# Side-chain preferences at a minibinder interface with nucleoside diphosphate kinase

The binder covered a surface of nucleoside diphosphate kinase built from loops and neighbouring helices, where a patch of aromatic side chains lay among charged and polar residues. An 81-residue minibinder, it met this surface mainly through its third helix, with support from its second. All structures and binding effects described here were computed rather than measured.

Target sequence: MAERTLIIVKPDGLQRRLAGEIISRFEKKGLKLVAAKLMRLSLSLAQKHYEIHRGKDFFDRAVDYISSGPVLAVVLEGPKVIEITRKMMGATFGFNADAGTIRGDYSMAYLNIVHGSDSVESAQREIPLYFTPDEILDYQMPDEKWM

Starting binder sequence: GFLARMKRELQRFFDEQGPDPSQRLFRRLGRRLMREAKREQAKVPGKDREKFEREADDILASAFDELLRRHEEAAARRRRQ

Folding the sequences together gives this model.
């Protein structure tokens, strides 16, 4: 019922110590954190994550990148969370992302520090790759009445 | 349409630049193409705008992959000299 999205702070985002900043921006927007995991993607998981791009010439590089070190995977919940988080992250490539967005403020170029599901369909496919149902928490925030 | 033109312009860039393309010029071209893609996206029916955006992003991602590949090859060639 509630809309959810997968956010991944990518290896460069973690190595640059941006994980806290990124999560803080989403929380301050009023988005609810319902799952979080510091993890390393296996090669197999990275390939499954990028399955819709299998066969593209950038597939191997993308897989190698996201599996190159630890990531912080989270699930955020909120009305229109996919649209909201995509706007907050900014354009895919940092040189094209507006100031004030996560990528516009922090991204260097192709390595773009953060992933967010680009549709409900993508979120439905992506979230189960990282989290079992019991790892996603159902709880109420006191400020939900203002949403 | 626009996506096909985008591919052709990026291919032309690589043809003109050769084996060690300028990152600065690539980023300038990428910025222009993505601004144009945003304008063209507004002309696409709302239900198709997400797919259009993904396709434009994929085209530029492929071009970045080619840029990195050429730089890696150029560096390897210099090490052999």
């Amino acid at each position: 019922m509630a809309e959810r999205t997968l956010i991944i702070v990518k290896p460069d985002g973690l190595q640059r110590r941006l994980a806290g900043e990124i999560i803080s921006r989403f929380e301050k927007k009023g988005l609810k954190l319902v799952a979080a995991k510091l993890m390393r993607l296996s090669l197999s998981l990275a390939q499954k994550h990028y399955e819709i791009h299998r066969g593209k010439d950038f597939f191997d590089r993308a897989v190698d990148y996201i599996s190159s070190g630890p990531v912080l995977a989270v699930v955020l919940e909120g009305p229109k969370v996919i649209e909201i988080t995509r706007k907050m992250m900014g354009a895919t490539f940092g040189f094209n992302a507006d100031a004030g967005t996560i990528r516009g403020d922090y991204s260097m170029a192709y390595l773009n520090i953060v992933h967010g599901s680009d549709s409900v369909e993508s979120a439905q496919r992506e979230i189960p790759l990282y989290f079992t149902p019991d790892e996603i928490l159902d709880y109420q925030m006191p400020d939900e009445k203002w949403m | 349409g626009f996506l096909a033109r985008m591919k052709r312009e990026l291919q032309r860039f690589f043809d003109e630049q050769g084996p060690d393309p300028s990152q600065r010029l690539f980023r300038r071209l990428g910025r222009r193409l993505m601004r144009e893609a945003k304008r063209e996206q507004a002309k696409v029916p709302g239900k198709d705008r997400e797919k259009f955006e993904r396709e434009a992003d994929d085209i530029l991602a492929s071009a970045f992959d080619e840029l990195l590949r050429r730089h890696e090859e150029a560096a390897a060639r210099r090490r052999r000299q």

Each mutant was made from, and compared with, the running best, initially the starting design. All changes were in the binder.

## The third helix and its charged partners

The first mutant combined Ala61Val and Arg69Met. Ala61 had rested against target Phe58, while Arg69 had only grazed target Arg61. The pair was predicted to hurt binding severely. No reliable bound arrangement emerged, so contacts could not explain the loss.

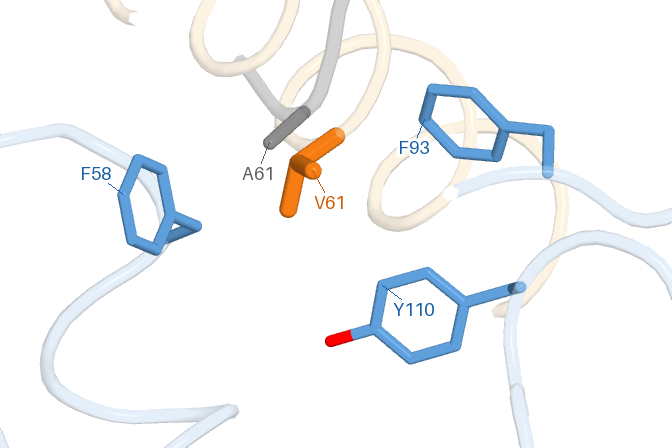
Ala61Val near target Phe58, Phe93 and Tyr110, with the old side chain in gray, the new one in orange and target residues in blue. Here and below, any dashes link polar atoms that lie close in one sampled model; only those that persist from model to model count as bonds in the text.

Arg54Lys and Glu72Asp altered residues that had formed salt bridges with target Asp118 and Arg61, respectively. With both applied, predicted binding was reduced, and the binder could not be placed with confidence. Both charges were preserved, so side-chain reach or shape may have mattered at one or both sites.

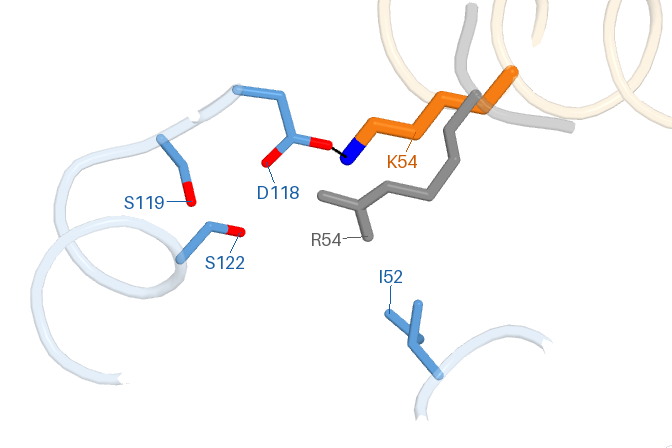
Arg54Lys near target Asp118, Ser119 and Ser122.

Gly30Leu replaced a second-helix glycine at the edge of target Phe95. It came with Asp65Lys, at an aspartate that had touched target Phe58 and paired with target Arg61, close to the like charge of target Asp57. Introducing them lowered computed affinity sharply. The bound arrangement was again uncertain, leaving the cause unresolved.

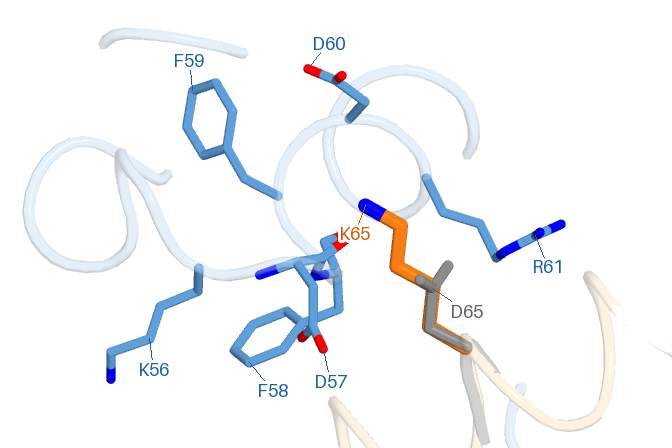
Asp65Lys, laid onto the earlier design's pose, near target Asp57, Phe58 and Arg61.

Glu50Leu and Asp65Asn removed negative charges that had lain near target Asp118 and Asp57, respectively. The modelling suggested greatly enhanced recognition, and this mutant became the running best. Leu50 lay against target Asp118, while Asn65 kept the Phe58 contact and hydrogen-bonded to target Arg61 and the backbone of target Asp57. Binder Arg54 also gained a hydrogen bond to target Ser122. Relief of charge repulsion was a likely reason, although neither change was tested alone.

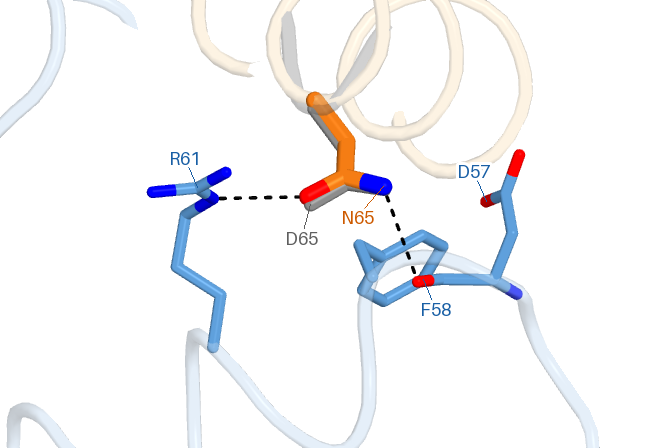
Asp65Asn near target Asp57, Phe58 and Arg61.

## The target loop from Phe93 to Asn96

Met34Ser shortened a second-helix residue that had only brushed target Asn96. Predicted binding was essentially unchanged, and the change was not kept. Ser34 hydrogen-bonded to Asn96, as did the backbone of binder Arg31. These bonds may merely have repaid the cost of removing water from the polar groups.

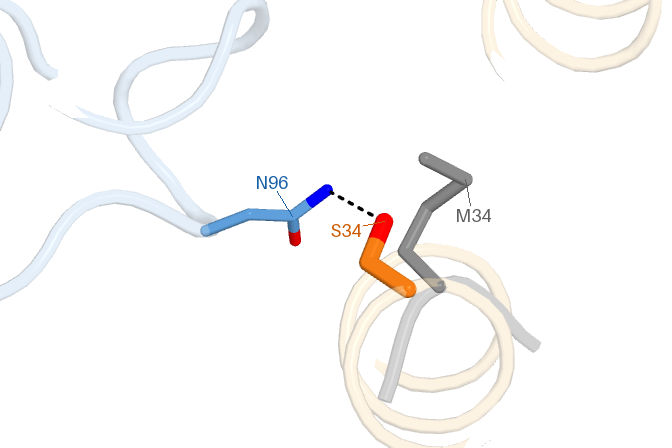
Met34Ser near target Asn96.

Met34Tyr changed the same neighbour of target Asn96, and Leu60Lys replaced a third-helix leucine lying on target Phe93. With these applied, binding was expected to weaken. Tyr34 reached target Ala91 and Asn96, and Lys60 still touched Phe93. Placing a charge at a hydrophobic contact may have been costly, but the tyrosine could also have contributed.

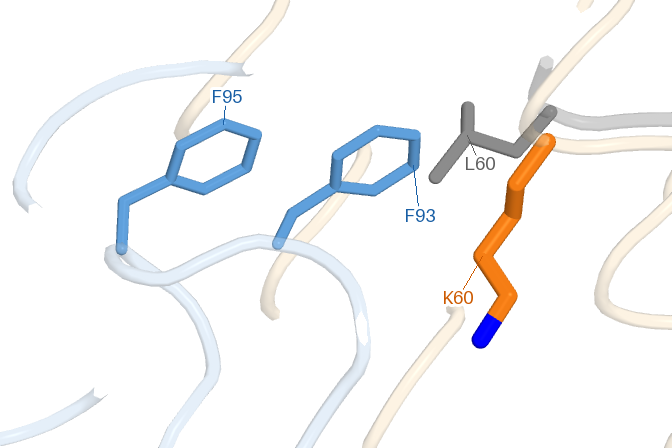
Leu60Lys near target Phe93 and Phe95.

## Target Phe58 and its neighbours

Ala61Ile and Leu67Tyr enlarged third-helix residues that had contacted target Phe58 and Tyr110, respectively. Introducing them lowered predicted affinity. Ile61 touched target Thr92 and Phe93 as well as Phe58, whereas Tyr67 found no lasting partner. Crowding at position 61 or loss of the leucine contact may have outweighed the added packing.

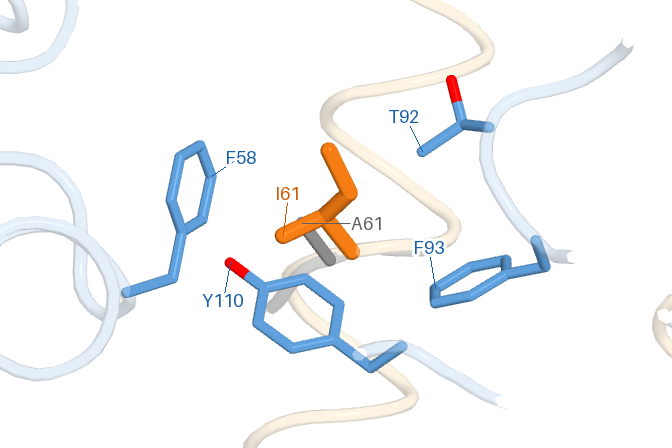
Ala61Ile near target Phe58, Thr92, Phe93 and Tyr110.

Ala61Thr, at the alanine facing target Phe58, was paired with Glu72Lys, at the glutamate bridging to target Arg61. The calculations suggested that the pair hindered recognition. Thr61 contacted target Phe58 and Tyr110, but Lys72 made no persistent contact. The lost salt bridge was a plausible cause, as was the branched side chain at position 61.

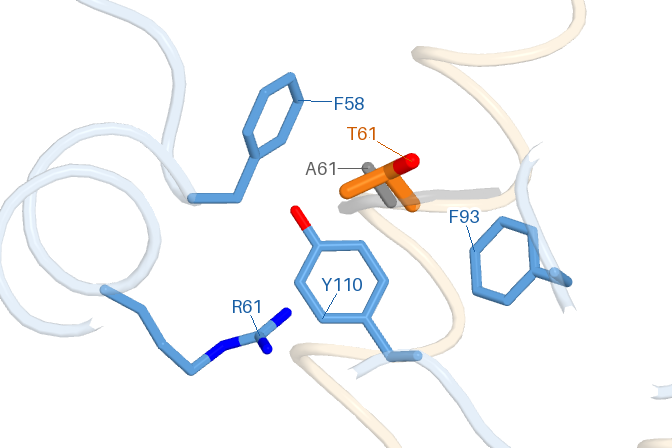
Ala61Thr near target Phe58, Arg61, Phe93 and Tyr110.

Another mutant joined Asp58Thr with Arg69Glu. Binder Asp58 had formed a salt bridge with target Lys56 and touched target Phe58, while Arg69 had scarcely reached target Arg61. Together the changes were predicted to hurt binding. Thr58 stayed against Lys56 and Phe58 without the charge pairing, and Glu69 formed a salt bridge with Arg61. The new bridge apparently did not make up for the old one.

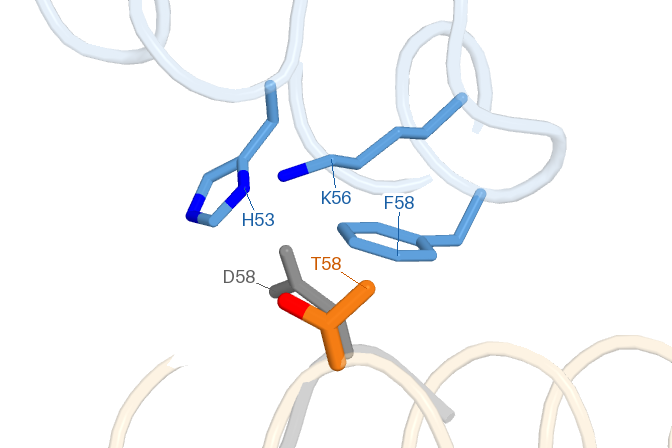
Asp58Thr near target His53, Lys56 and Phe58.

Asp57Thr replaced a binder aspartate hydrogen-bonded to target Thr92, and Leu60Ala trimmed the leucine on target Phe93. With both in place, modelled binding was reduced. Each new residue still touched the same partner, but the hydrogen bond was gone. That loss, or alanine's smaller hydrophobic surface, could have accounted for the result.

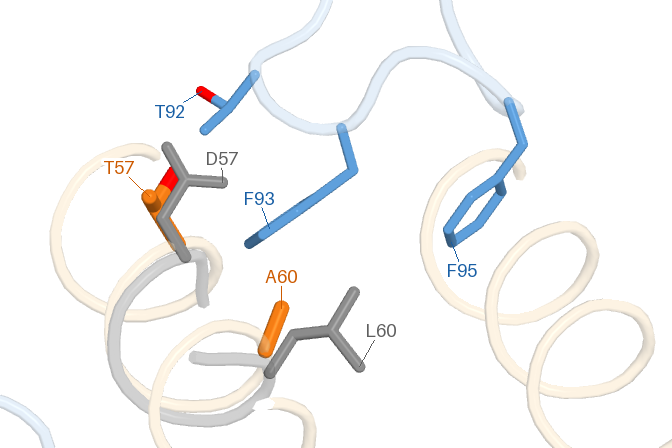
Asp57Thr and Leu60Ala near target Thr92, Phe93 and Phe95.

Ala61Val and Glu72Lys revisited the contacts with target Phe58 and Arg61. Introducing them lowered predicted affinity greatly. Val61 touched target Phe58, Phe93 and Tyr110, while Lys72 again lacked a stable partner. Because the mutant carrying Ala61Thr and Glu72Lys had suffered less, valine appeared less suitable than threonine here. Hydrophobic bulk at position 61 may have disturbed the seating of the helix.

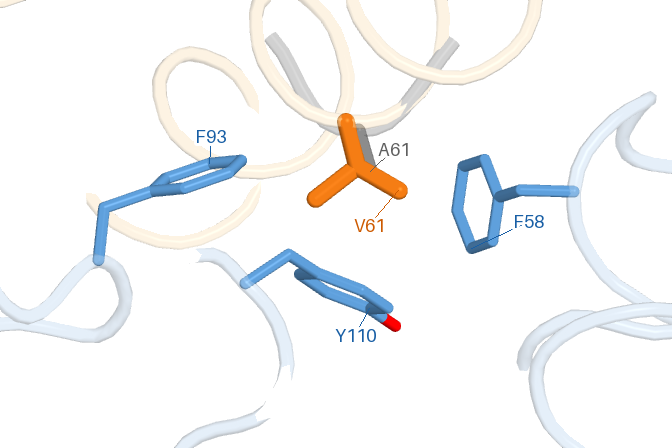
Ala61Val near target Phe58, Phe93 and Tyr110.

## The flanks at target Arg61 and Asn96

Met34Asn replaced the methionine skimming target Asn96, and Leu68Asp a third-helix leucine set against target Arg61 and Tyr110. The modelling indicated poorer recognition. Asn34 contacted Asn96, while Asp68 formed a salt bridge with Arg61 but no longer touched Tyr110. Nonpolar packing may have been worth more than charge pairing at position 68, though that change was not isolated.

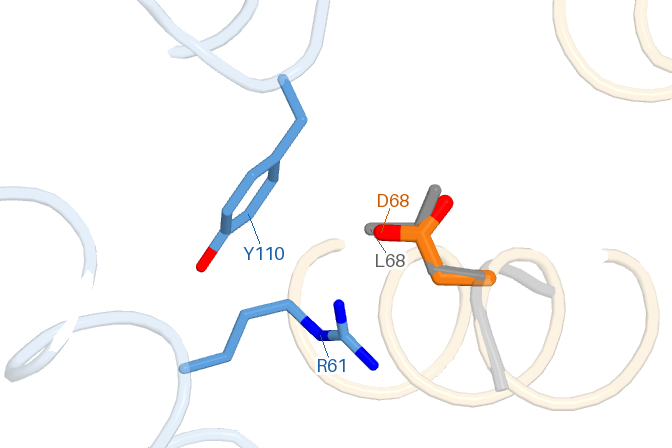
Leu68Asp near target Arg61 and Tyr110.

Met34Arg was examined alone, at the same marginal contact with target Asn96. It was predicted to hurt binding. Arg34 lay against Asn96, and the backbone of binder Arg31 gained a hydrogen bond to that residue, so the contacts offered no clear explanation.

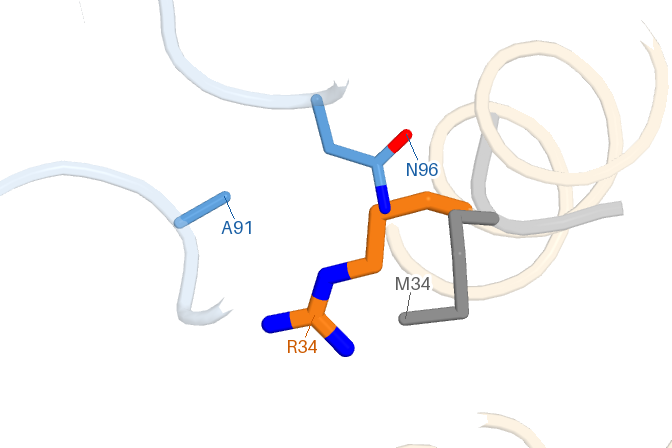
Met34Arg near target Ala91 and Asn96.

## The aromatic face of target Phe93, Phe95 and Tyr110

Arg27Leu replaced a second-helix arginine in faint contact with target Phe95, Ala109 and Tyr110, and Leu60Met replaced the leucine on target Phe93. With these applied, predicted binding was enhanced, and both joined Glu50Leu and Asp65Asn in the running best. Leu27 settled against Phe95, Met60 spanned Phe93 and Phe95, and binder Met34 now engaged target Phe95 and Asn96. The pair probably gave the aromatic rings better hydrophobic cover, although the credit could not be divided.

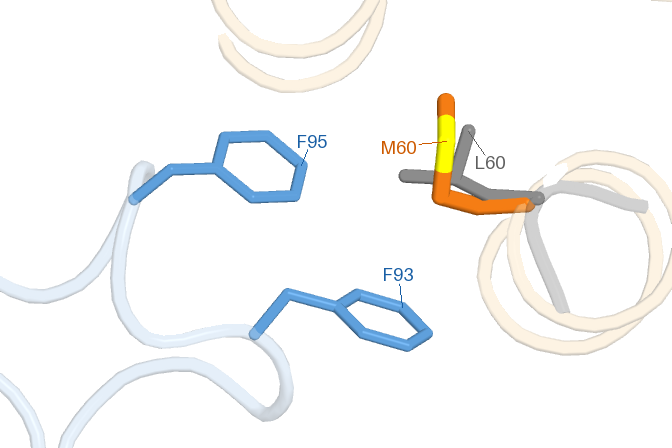
Leu60Met near target Phe93 and Phe95.

Phe64Val removed a third-helix ring that had lain among target Phe93, Phe95, Ala109 and Tyr110. Introducing it raised computed affinity, and it was carried forward. Val64 retained contact with Phe93 and Tyr110. Binder Leu27 and Leu67 gained contact with Tyr110, and Met34 with Phe93, while binder Arg31 and Met34 lost their packing against Phe95. The smaller side chain may have let the helices fit more comfortably around the target's rings.

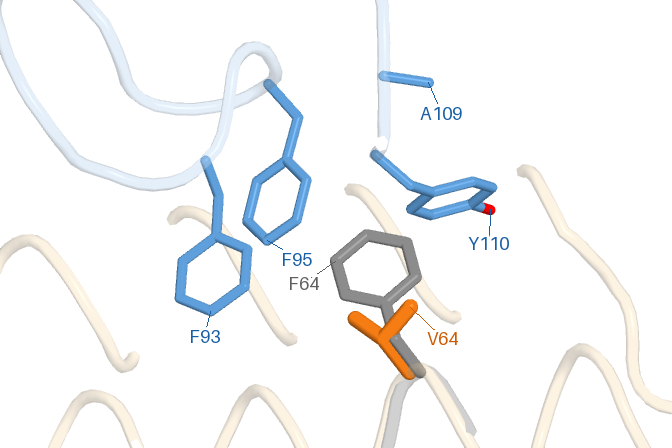
Phe64Val near target Phe93, Phe95, Ala109 and Tyr110.

## Polar partners along the third helix

Leu50Arg changed the leucine beside target Asp118. Its companion, Asn65Phe, replaced the asparagine that had touched target Phe58 and hydrogen-bonded to target Asp57 and Arg61. The calculations suggested severely hindered recognition. Arg50 held no steady contact, and Phe65 lay against target Phe58, Arg61 and Ala62 without the hydrogen bonds. Binder Glu53 also lost its salt bridge to target Arg86, and Arg54 its bond to target Ser122. These scattered polar losses plausibly explained the decline.

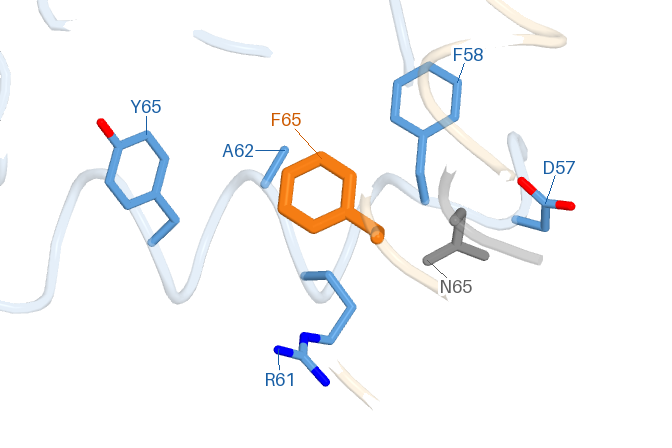
Asn65Phe near target Asp57, Phe58, Arg61 and Ala62.

Asp57Lys reversed the charge of a binder residue that had hydrogen-bonded to target Thr92 and touched target Phe93. It left predicted binding about the same and was not retained. Lys57 kept a hydrogen bond to Thr92, although it left Phe93 and approached the like charge of target Arg86. The hydrogen bond may therefore have mattered more than the sign of the charge.

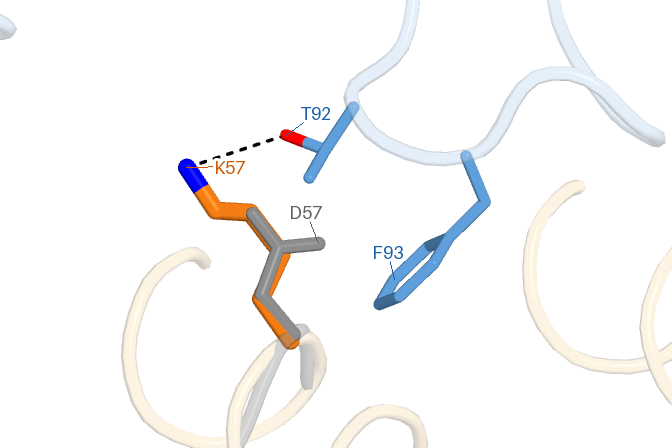
Asp57Lys near target Thr92 and Phe93.

## The interface as a whole

The best design overall carried Arg27Leu, Glu50Leu, Leu60Met, Phe64Val and Asp65Asn, and was predicted to bind far better than the starting design.

Its sequence was: GFLARMKRELQRFFDEQGPDPSQRLFLRLGRRLMREAKREQAKVPGKDRLKFEREADDIMASAVNELLRRHEEAAARRRRQ

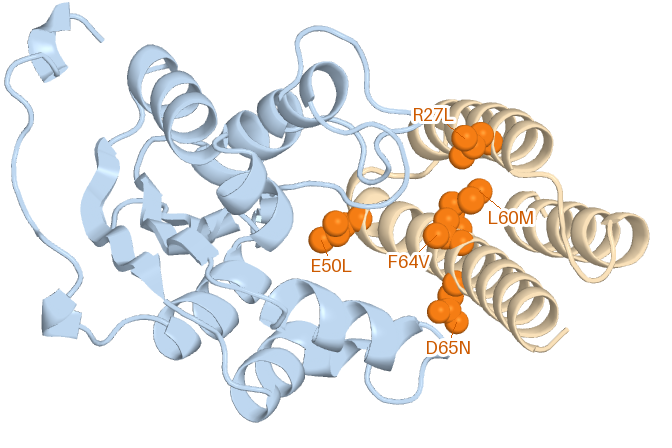
The whole final complex, with the target in pale blue, the binder in pale orange and side chains that differ from the start as orange spheres.

The predictions favoured aliphatic side chains over target Phe93, Phe95 and Tyr110: leucine at binder position 27, methionine at 60 and valine at 64, supported by leucines at 67 and 68. Of the retained changes, only Phe64Val was tested alone. Against target Phe58, they favoured a small alanine at position 61.

Around this core, the preferred binder was neutral at positions 50 and 65, near target aspartates, with asparagine at 65 supplying hydrogen bonds. It kept salt bridges from Glu53, Arg54, Asp58 and Glu72 to target Arg86, Asp118, Lys56 and Arg61, respectively. Binder position 57 accepted aspartate or lysine, both hydrogen-bonded to target Thr92, and position 34 accepted methionine or serine.

The predictions disfavoured arginine at binder position 34. On the less certain evidence of paired changes, they also argued against branched side chains at 61, lysine or alanine at 60, a charge or phenylalanine at 65, aspartate at 68, and disturbing the established salt bridges. Added contact alone was a poor guide to predicted binding, which appeared to depend more on matching each side chain's size and polarity to its site.